Nanobody designs against the regulatory protein Spx

The target is the regulatory protein Spx from Lentilactobacillus; the sequence used may be one domain of it.

Target sequence: MKVNLLSTPSCTSCRKAKQWLIDHNVEFVERNIFANPLSEQELKQIFMLSEGGTDDVISTRSFVFDQCKDKMSSMTISQVISLLAIHPELIRRPILMDSKRIEFGFNEDEIRCFLPRVTRKCELEQMVREAL

Starting nanobody (VHH), numbered sequentially along the chain: QVQLQESGGGLVQAGGSLRLSCAASGTTSRFFVMGWYRQAPGKERELVAGILRDGDATYADSVKSRFTISRDNAKNTVYLQMNSLKPEDTAVYYCAAALGRGRGGAYWGQGTQVTVSS

Co-folded model of the target and the binder:
Amino acid sequence: MKVNLLSTPSCTSCRKAKQWLIDHNVEFVERNIFANPLSEQELKQIFMLSEGGTDDVISTRSFVFDQCKDKMSSMTISQVISLLAIHPELIRRPILMDSKRIEFGFNEDEIRCFLPRVTRKCELEQMVREAL
Amino acid sequence: QVQLQESGGGLVQAGGSLRLSCAASGTTSRFFVMGWYRQAPGKERELVAGILRDGDATYADSVKSRFTISRDNAKNTVYLQMNSLKPEDTAVYYCAAALGRGRGGAYWGQGTQVTVSS
């Protein structure tokens, strides 16, 4: 299945993620979330796939975050989704996702899950030995 | 301070089963990789099984099909289900975990003894 790359134009990590997908021959579709904002339903899907919820999805690097961070701790998920739908700069970028899994930011160790199973198996034992 | 605590070791007859658990404390970060090593007396420590955050797992050839590694990311816990145990599986089993590849800093448990009698 094709990977969805959710990105913005002035995002260094997004550019690195795109190049990584190209270098590894991973099929993907790129979406500029400032030009084509995520709907509330799409944001619900992102939260459903996320293990860390708001900790994974929310970017703390924006001016908008600084303005609303105290209030966010008391917001429901529905309220957060509504906020992200109108303020896409609050969404951590890049997001790489398909129907089953999602990764936030560019981390080569984490995004390898989008590689074909054969490639993952060839690299897996060495990666485990190098990390441990 | 990160700490790894193994449990589930013990004495078992050949053909039996054991389930090892290893819980991490002292961090809210999810580990990139968790795994199990073992060391028998007079031998070098060897990788038994490792598992990535996404569930991809690798096994030593000597335990393939008999052992199953799994993890619970919410609990920062890794498990090793050991079936069809053999006397040659006798060793101290160590839990290991790392936040990232190539950082030189894996965390290790103190080990748990597994003894398989014939």

The structures and effects described here are computed from a structural model; they are likely, but no experiment has verified them.

1. The first design carries the mutation L52I, in CDR2 of the nanobody. Binding by the L52I variant is predicted to surpass that of the baseline, which here is the starting sequence. I52 sits against L124 and M127 of the target. There is no earlier contact to compare, because the model finds no reliable placement for the starting nanobody. A nonpolar side chain plausibly suits these two nonpolar neighbors, but leucine is just as nonpolar, so the contacts do not say why isoleucine does better. L52I is kept.

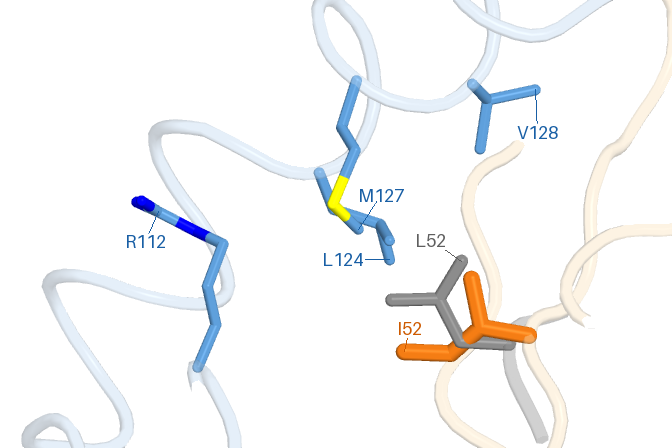
Close-up of L52I, with the old side chain in gray, the new one in orange and the target's residues, including L124 and M127, in blue. Only one of the repeated predictions is pictured each time, with dashes for its possible hydrogen bonds; the text goes by what most predictions agree on, which may be fewer bonds.

2. The next mutation is D54Y, also in CDR2. Relative to the baseline, D54Y is predicted to strengthen the association with the target by a large margin. D54 makes only slight contact with the target's C113, whereas Y54 lies against R112, C113 and R120. Other binder residues gain contacts too: V33 with A131, R53 with E110, and D56 with L124. The likely reason is size: tyrosine's broad aromatic ring covers target surface that the short aspartate leaves open. D54Y joins I52 in the baseline.

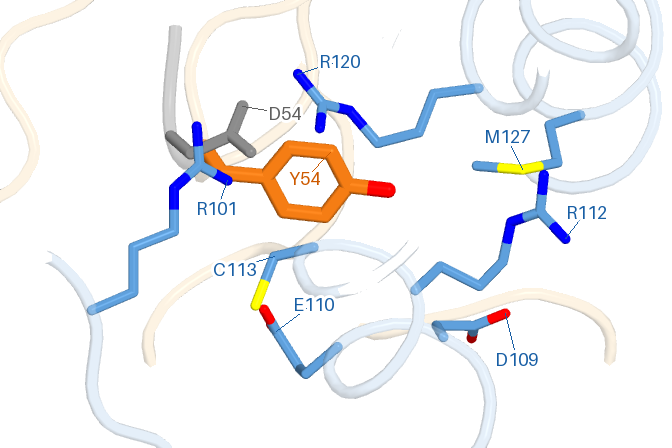
Close-up of D54Y, with target residues R112, C113 and R120 among those drawn.

3. This design tests S29R, in CDR1. Against the target, the S29R variant is predicted to perform on par with the baseline. Neither S29 nor R29 holds a steady contact with the target, so the added positive charge probably has no partner within reach. The one gain is next door, where the binder's R30 now rests against the target's E51, and it brings no clear predicted benefit. The baseline keeps S29.

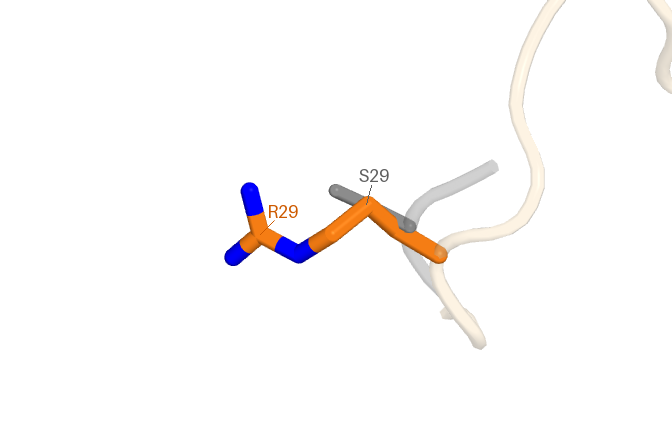
Close-up of S29R, where no target residue is close enough to be drawn.

4. Here the mutation is G50S, at the start of CDR2. Binding by the G50S variant is predicted to trail that of the baseline by a wide margin. G50 lies close to the target's V128 but makes only a slight contact with it. With S50, the model no longer places the nanobody reliably, so no new contacts can be read. Serine is small, yet it is bulkier than glycine, and the inference is that this spot has little room for any side chain. G50 stays.

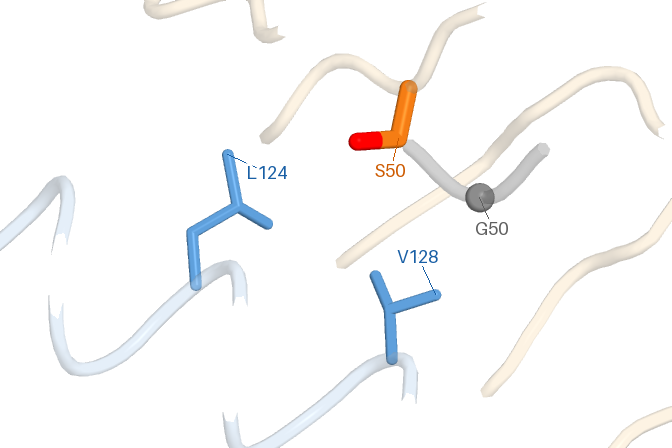
Close-up of G50S, with target residues L124 and V128 drawn.

5. The mutation G100M falls in CDR3. Relative to the baseline, G100M is predicted to weaken the association with the target severely. G100 touches D109 and A131 of the target only lightly. Once methionine takes its place, the model loses its reliable placement of the binder. The probable cause is bulk, since a long side chain now has to fit where there was none. The baseline is unchanged.

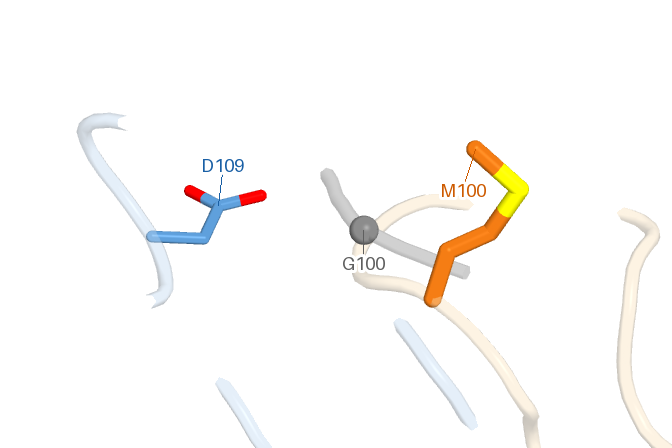
Close-up of G100M, with target residue D109 drawn.

6. This design returns to position 52 with I52T. Against the target, the I52T variant is predicted to perform worse than the baseline. I52 packs against both L124 and M127; T52 keeps L124 but loses M127. Nearby, the binder's Y54 also gives up its contact with the target's R112. Threonine is close to isoleucine in shape but carries a polar hydroxyl, which is probably a poorer match for nonpolar neighbors. I52 is retained.

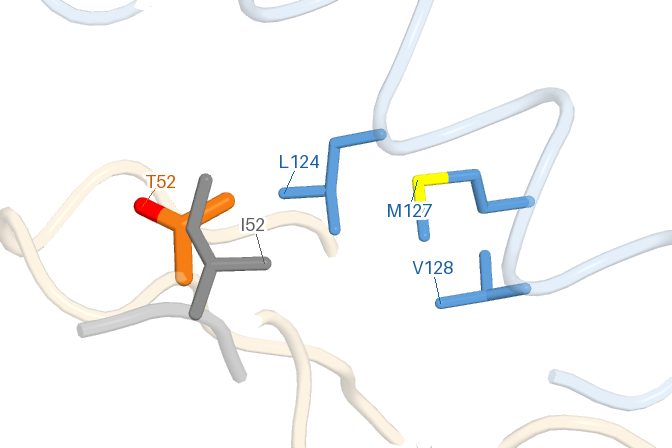
Close-up of I52T, with target residues L124, M127 and V128 drawn.

7. The mutation is F32H, in CDR1. Binding by the F32H variant is predicted to trail that of the baseline. F32 packs against D109, E110 and M127 of the target. H32 still packs against the two acidic residues and adds a hydrogen bond to E110, but it loses M127. The effects spread: R30 gains E51 and Y54 gains packing and a hydrogen bond with E103, while I52 loses L124, R53 loses its packing on E110, and Y54 loses R112. Histidine's smaller, more polar ring is likely a weaker partner for M127. F32 remains.

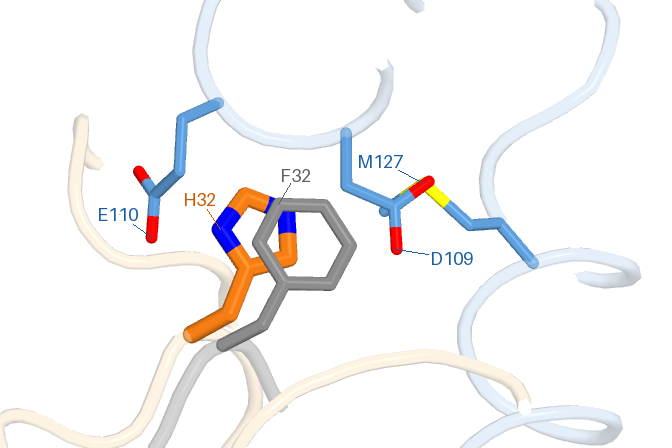
Close-up of F32H, with target residues D109, E110 and M127 drawn.

8. Next comes A57P, in CDR2. Relative to the baseline, A57P is predicted to weaken the association with the target by a large margin. Position 57 itself hardly changes, since alanine and proline both make only slight contact with L124. The visible damage is at the binder's Y54, which loses its packing on both R112 and R120. Proline's rigid ring may disturb the loop that carries Y54, though the contacts alone cannot prove it. A57 is kept.

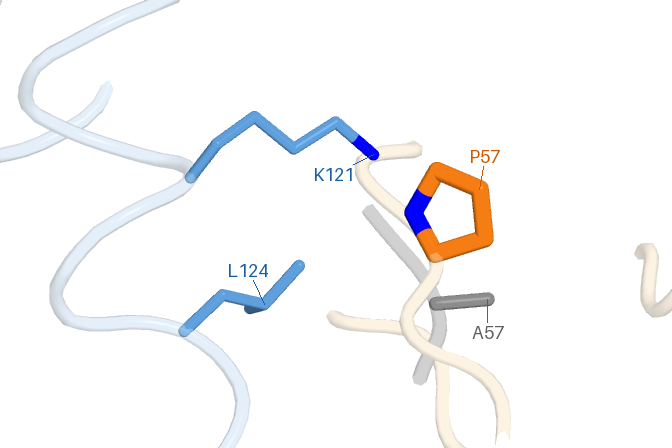
Close-up of A57P, with target residues K121 and L124 drawn.

9. Position 32 is tried again, this time with F32W. Against the target, the F32W variant is predicted to perform on par with the baseline. W32 holds all three of F32's partners, D109, E110 and M127, while adding A131 and a hydrogen bond to the backbone of D109. Elsewhere, R30 gains E51, and Y54 gains packing on the target's R101 and a hydrogen bond to E103. Against that, V33 loses A131, I52 loses L124 and Y54 loses R112. Gains and losses may roughly cancel. The baseline keeps F32.

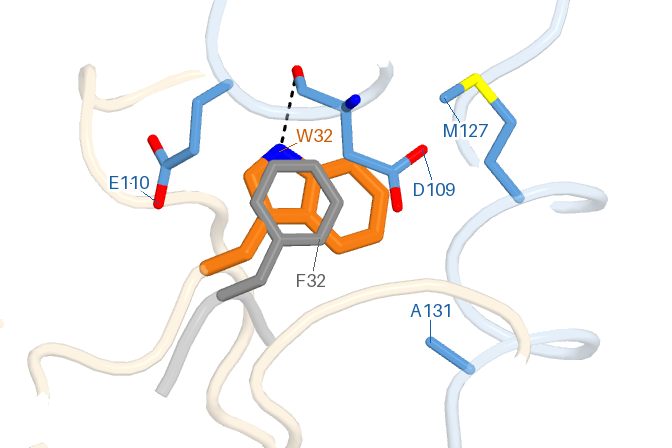
Close-up of F32W, with target residues D109, E110, M127 and A131 drawn.

10. This design places an acidic residue at position 50: G50D. Binding by the G50D variant is predicted to trail that of the baseline by a wide margin. As with G50S, the slight contact between G50 and V128 gives way to a model with no dependable placement. Aspartate is larger than glycine and charged, and both traits probably count against it beside a nonpolar valine. G50 stays in the baseline.

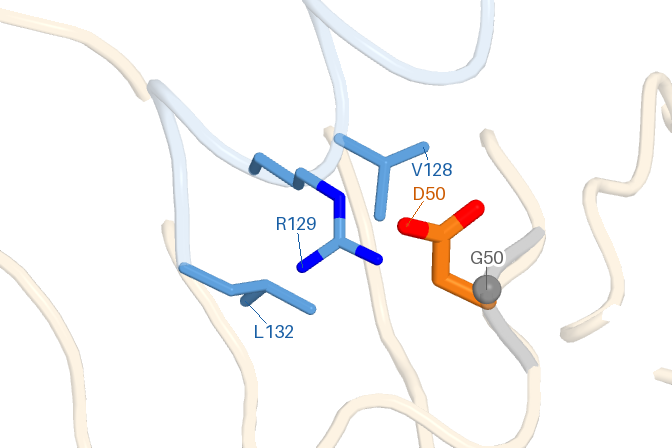
Close-up of G50D, with the variant laid onto the earlier design's pose and target residues V128, R129 and L132 drawn.

11. The mutation T58Y lies near the end of CDR2. Relative to the baseline, T58Y is predicted to strengthen the association with the target. T58 packs against L124, E125 and V128. Y58 keeps the first two, gives up V128, and forms a hydrogen bond with E125. The binder's D56 also gains contact with the target's R120. Tyrosine is larger than threonine and pairs an aromatic ring with a polar hydroxyl, which plausibly suits a site where a leucine sits next to a glutamate. T58Y is carried forward with I52 and Y54.

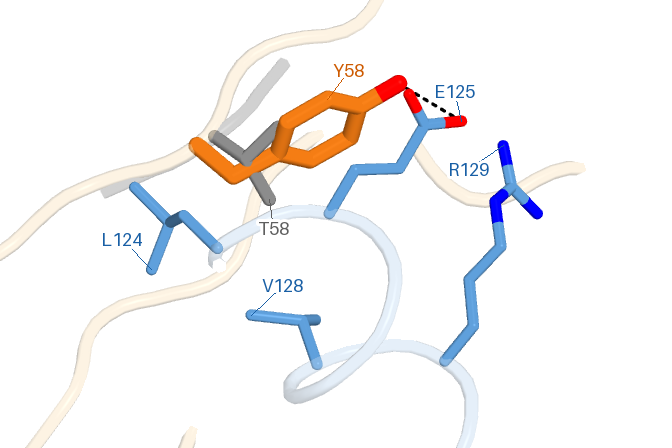
Close-up of T58Y, with target residues L124, E125, V128 and R129 drawn.

12. The mutation is F32Y, which adds only a hydroxyl to the ring at position 32. Against the target, the F32Y variant is predicted to perform far worse than the baseline. On paper nothing is lost: Y32 still packs against D109, E110 and M127, and it adds a hydrogen bond to the backbone of D109. The contacts therefore do not explain the drop. They do show that an extra hydrogen bond is no guarantee of a better prediction. F32 stays.

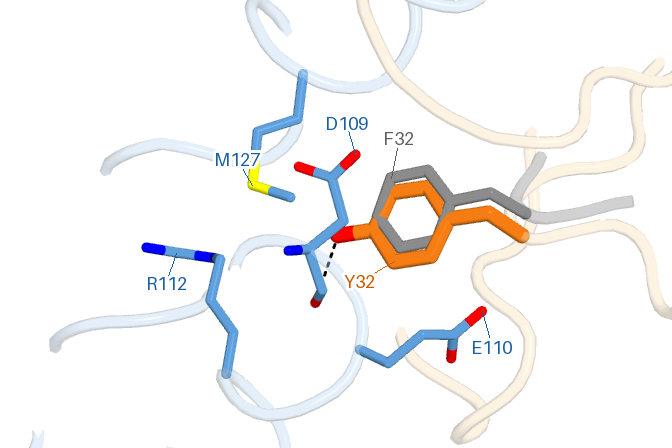
Close-up of F32Y, with target residues D109, E110, R112 and M127 drawn.

13. The mutation I52L puts back the leucine of the starting sequence, now alongside Y54 and Y58. Binding by the I52L variant is predicted to surpass that of the baseline. In the current baseline I52 packs against L124 alone, and L52 does the same. Y54 and D56 of the binder both lose their packing on R120, so the contact list gives no reason for the gain. Since the first design favored isoleucine, the preference at this position seems to depend on the surrounding residues. L52 enters the baseline.

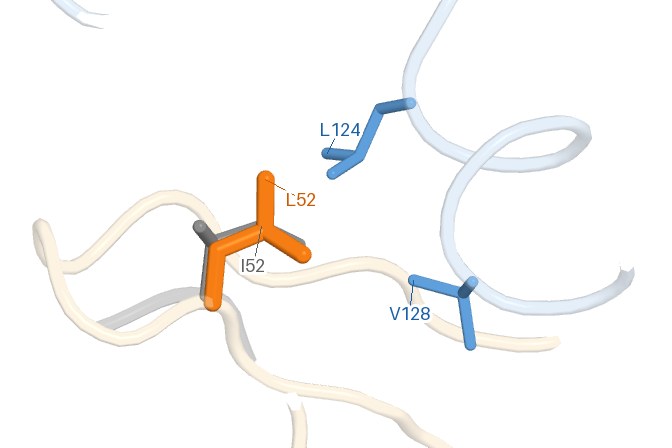
Close-up of I52L, with target residues L124 and V128 drawn.

14. Here F32M replaces the aromatic ring with a flexible chain. Relative to the baseline, F32M is predicted to weaken the association with the target severely. M32 still rests against D109 and E110 but no longer reaches M127, and the binder's R101 loses its packing on D109. Methionine is nonpolar, so polarity is not the problem; the missing aromatic ring is the likelier one. The baseline keeps F32.

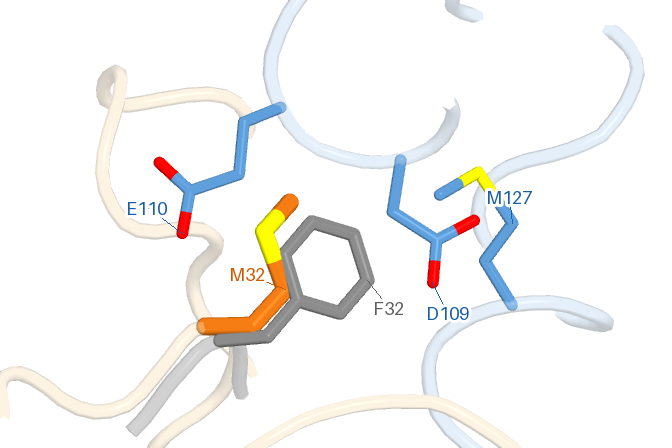
Close-up of F32M, with target residues D109, E110 and M127 drawn.

15. This design carries A98L, in CDR3. Against the target, the A98L variant is predicted to perform worse than the baseline. Both A98 and L98 pack against A131, but with leucine the whole binder shifts. V33 trades V128, A131 and L132 for L124 and M127, and Y37 gains a hydrogen bond to the backbone of V128. The larger side chain probably does not fit without pushing the nanobody out of its earlier position. A98 is retained.

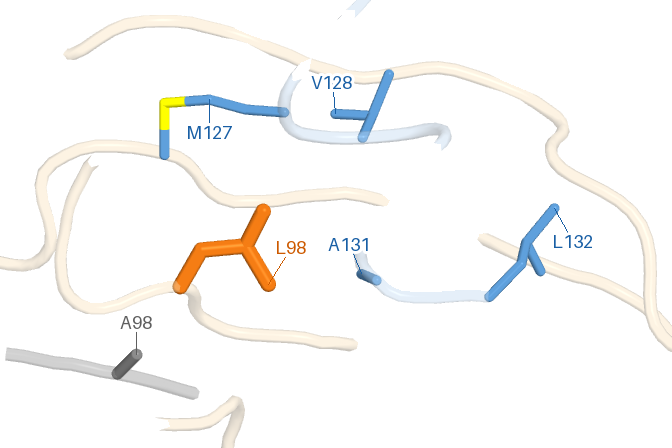
Close-up of A98L, with target residues M127, V128, A131 and L132 drawn.

The best design is therefore the one reached with I52L. It differs from the starting sequence only by D54Y and T58Y, and its predicted binding is far better.

Final sequence: QVQLQESGGGLVQAGGSLRLSCAASGTTSRFFVMGWYRQAPGKERELVAGILRYGDAYYADSVKSRFTISRDNAKNTVYLQMNSLKPEDTAVYYCAAALGRGRGGAYWGQGTQVTVSS

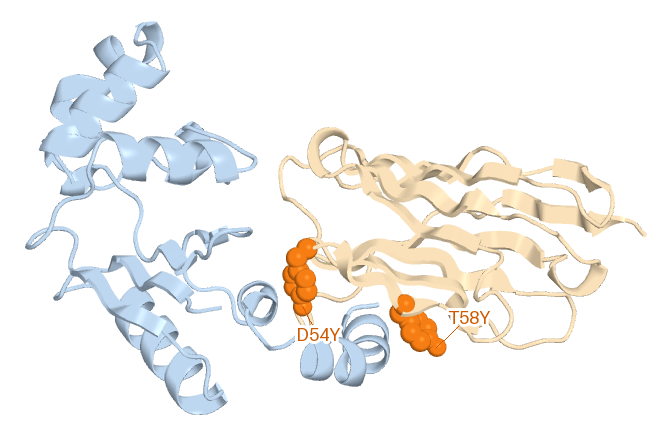
The whole final complex, with the target in pale blue, the binder in pale orange and the side chains that differ from the start as orange spheres.

What this target wants, as far as the predictions show, is a binder that joins nonpolar contacts to well-placed charges. In CDR2, position 52 needs a nonpolar side chain against L124: leucine and isoleucine each do well in some context, and threonine does worse. Tyrosine is favored at 54, near C113, and at 58, where it packs on L124 and bonds to E125. Position 32 favors a large aromatic against D109, E110 and M127. Phenylalanine and tryptophan are predicted to be about equal, while histidine, methionine and, for reasons the contacts do not show, tyrosine fall behind.

Charge matters around this core, although no mutation tests it directly. In the final model the binder's R30 pairs with E51 and D56 of the target, R53 with E51, E103 and E110, and R101 with D109 and E130, while the binder's D56 pairs with R120. Arginines facing the target's acidic patches, and an acid facing its R120, look worth keeping. V33, Y37, L47, A96, A98 and A106 supply further contacts around V128, A131 and L132.

The predictions also favor leaving the tight places alone. Glycine is preferred at 50 over serine or aspartate, and at 100 over methionine; alanine is preferred at 98 over leucine, and at 57 over proline. Position 29 appears too far from the target to matter much.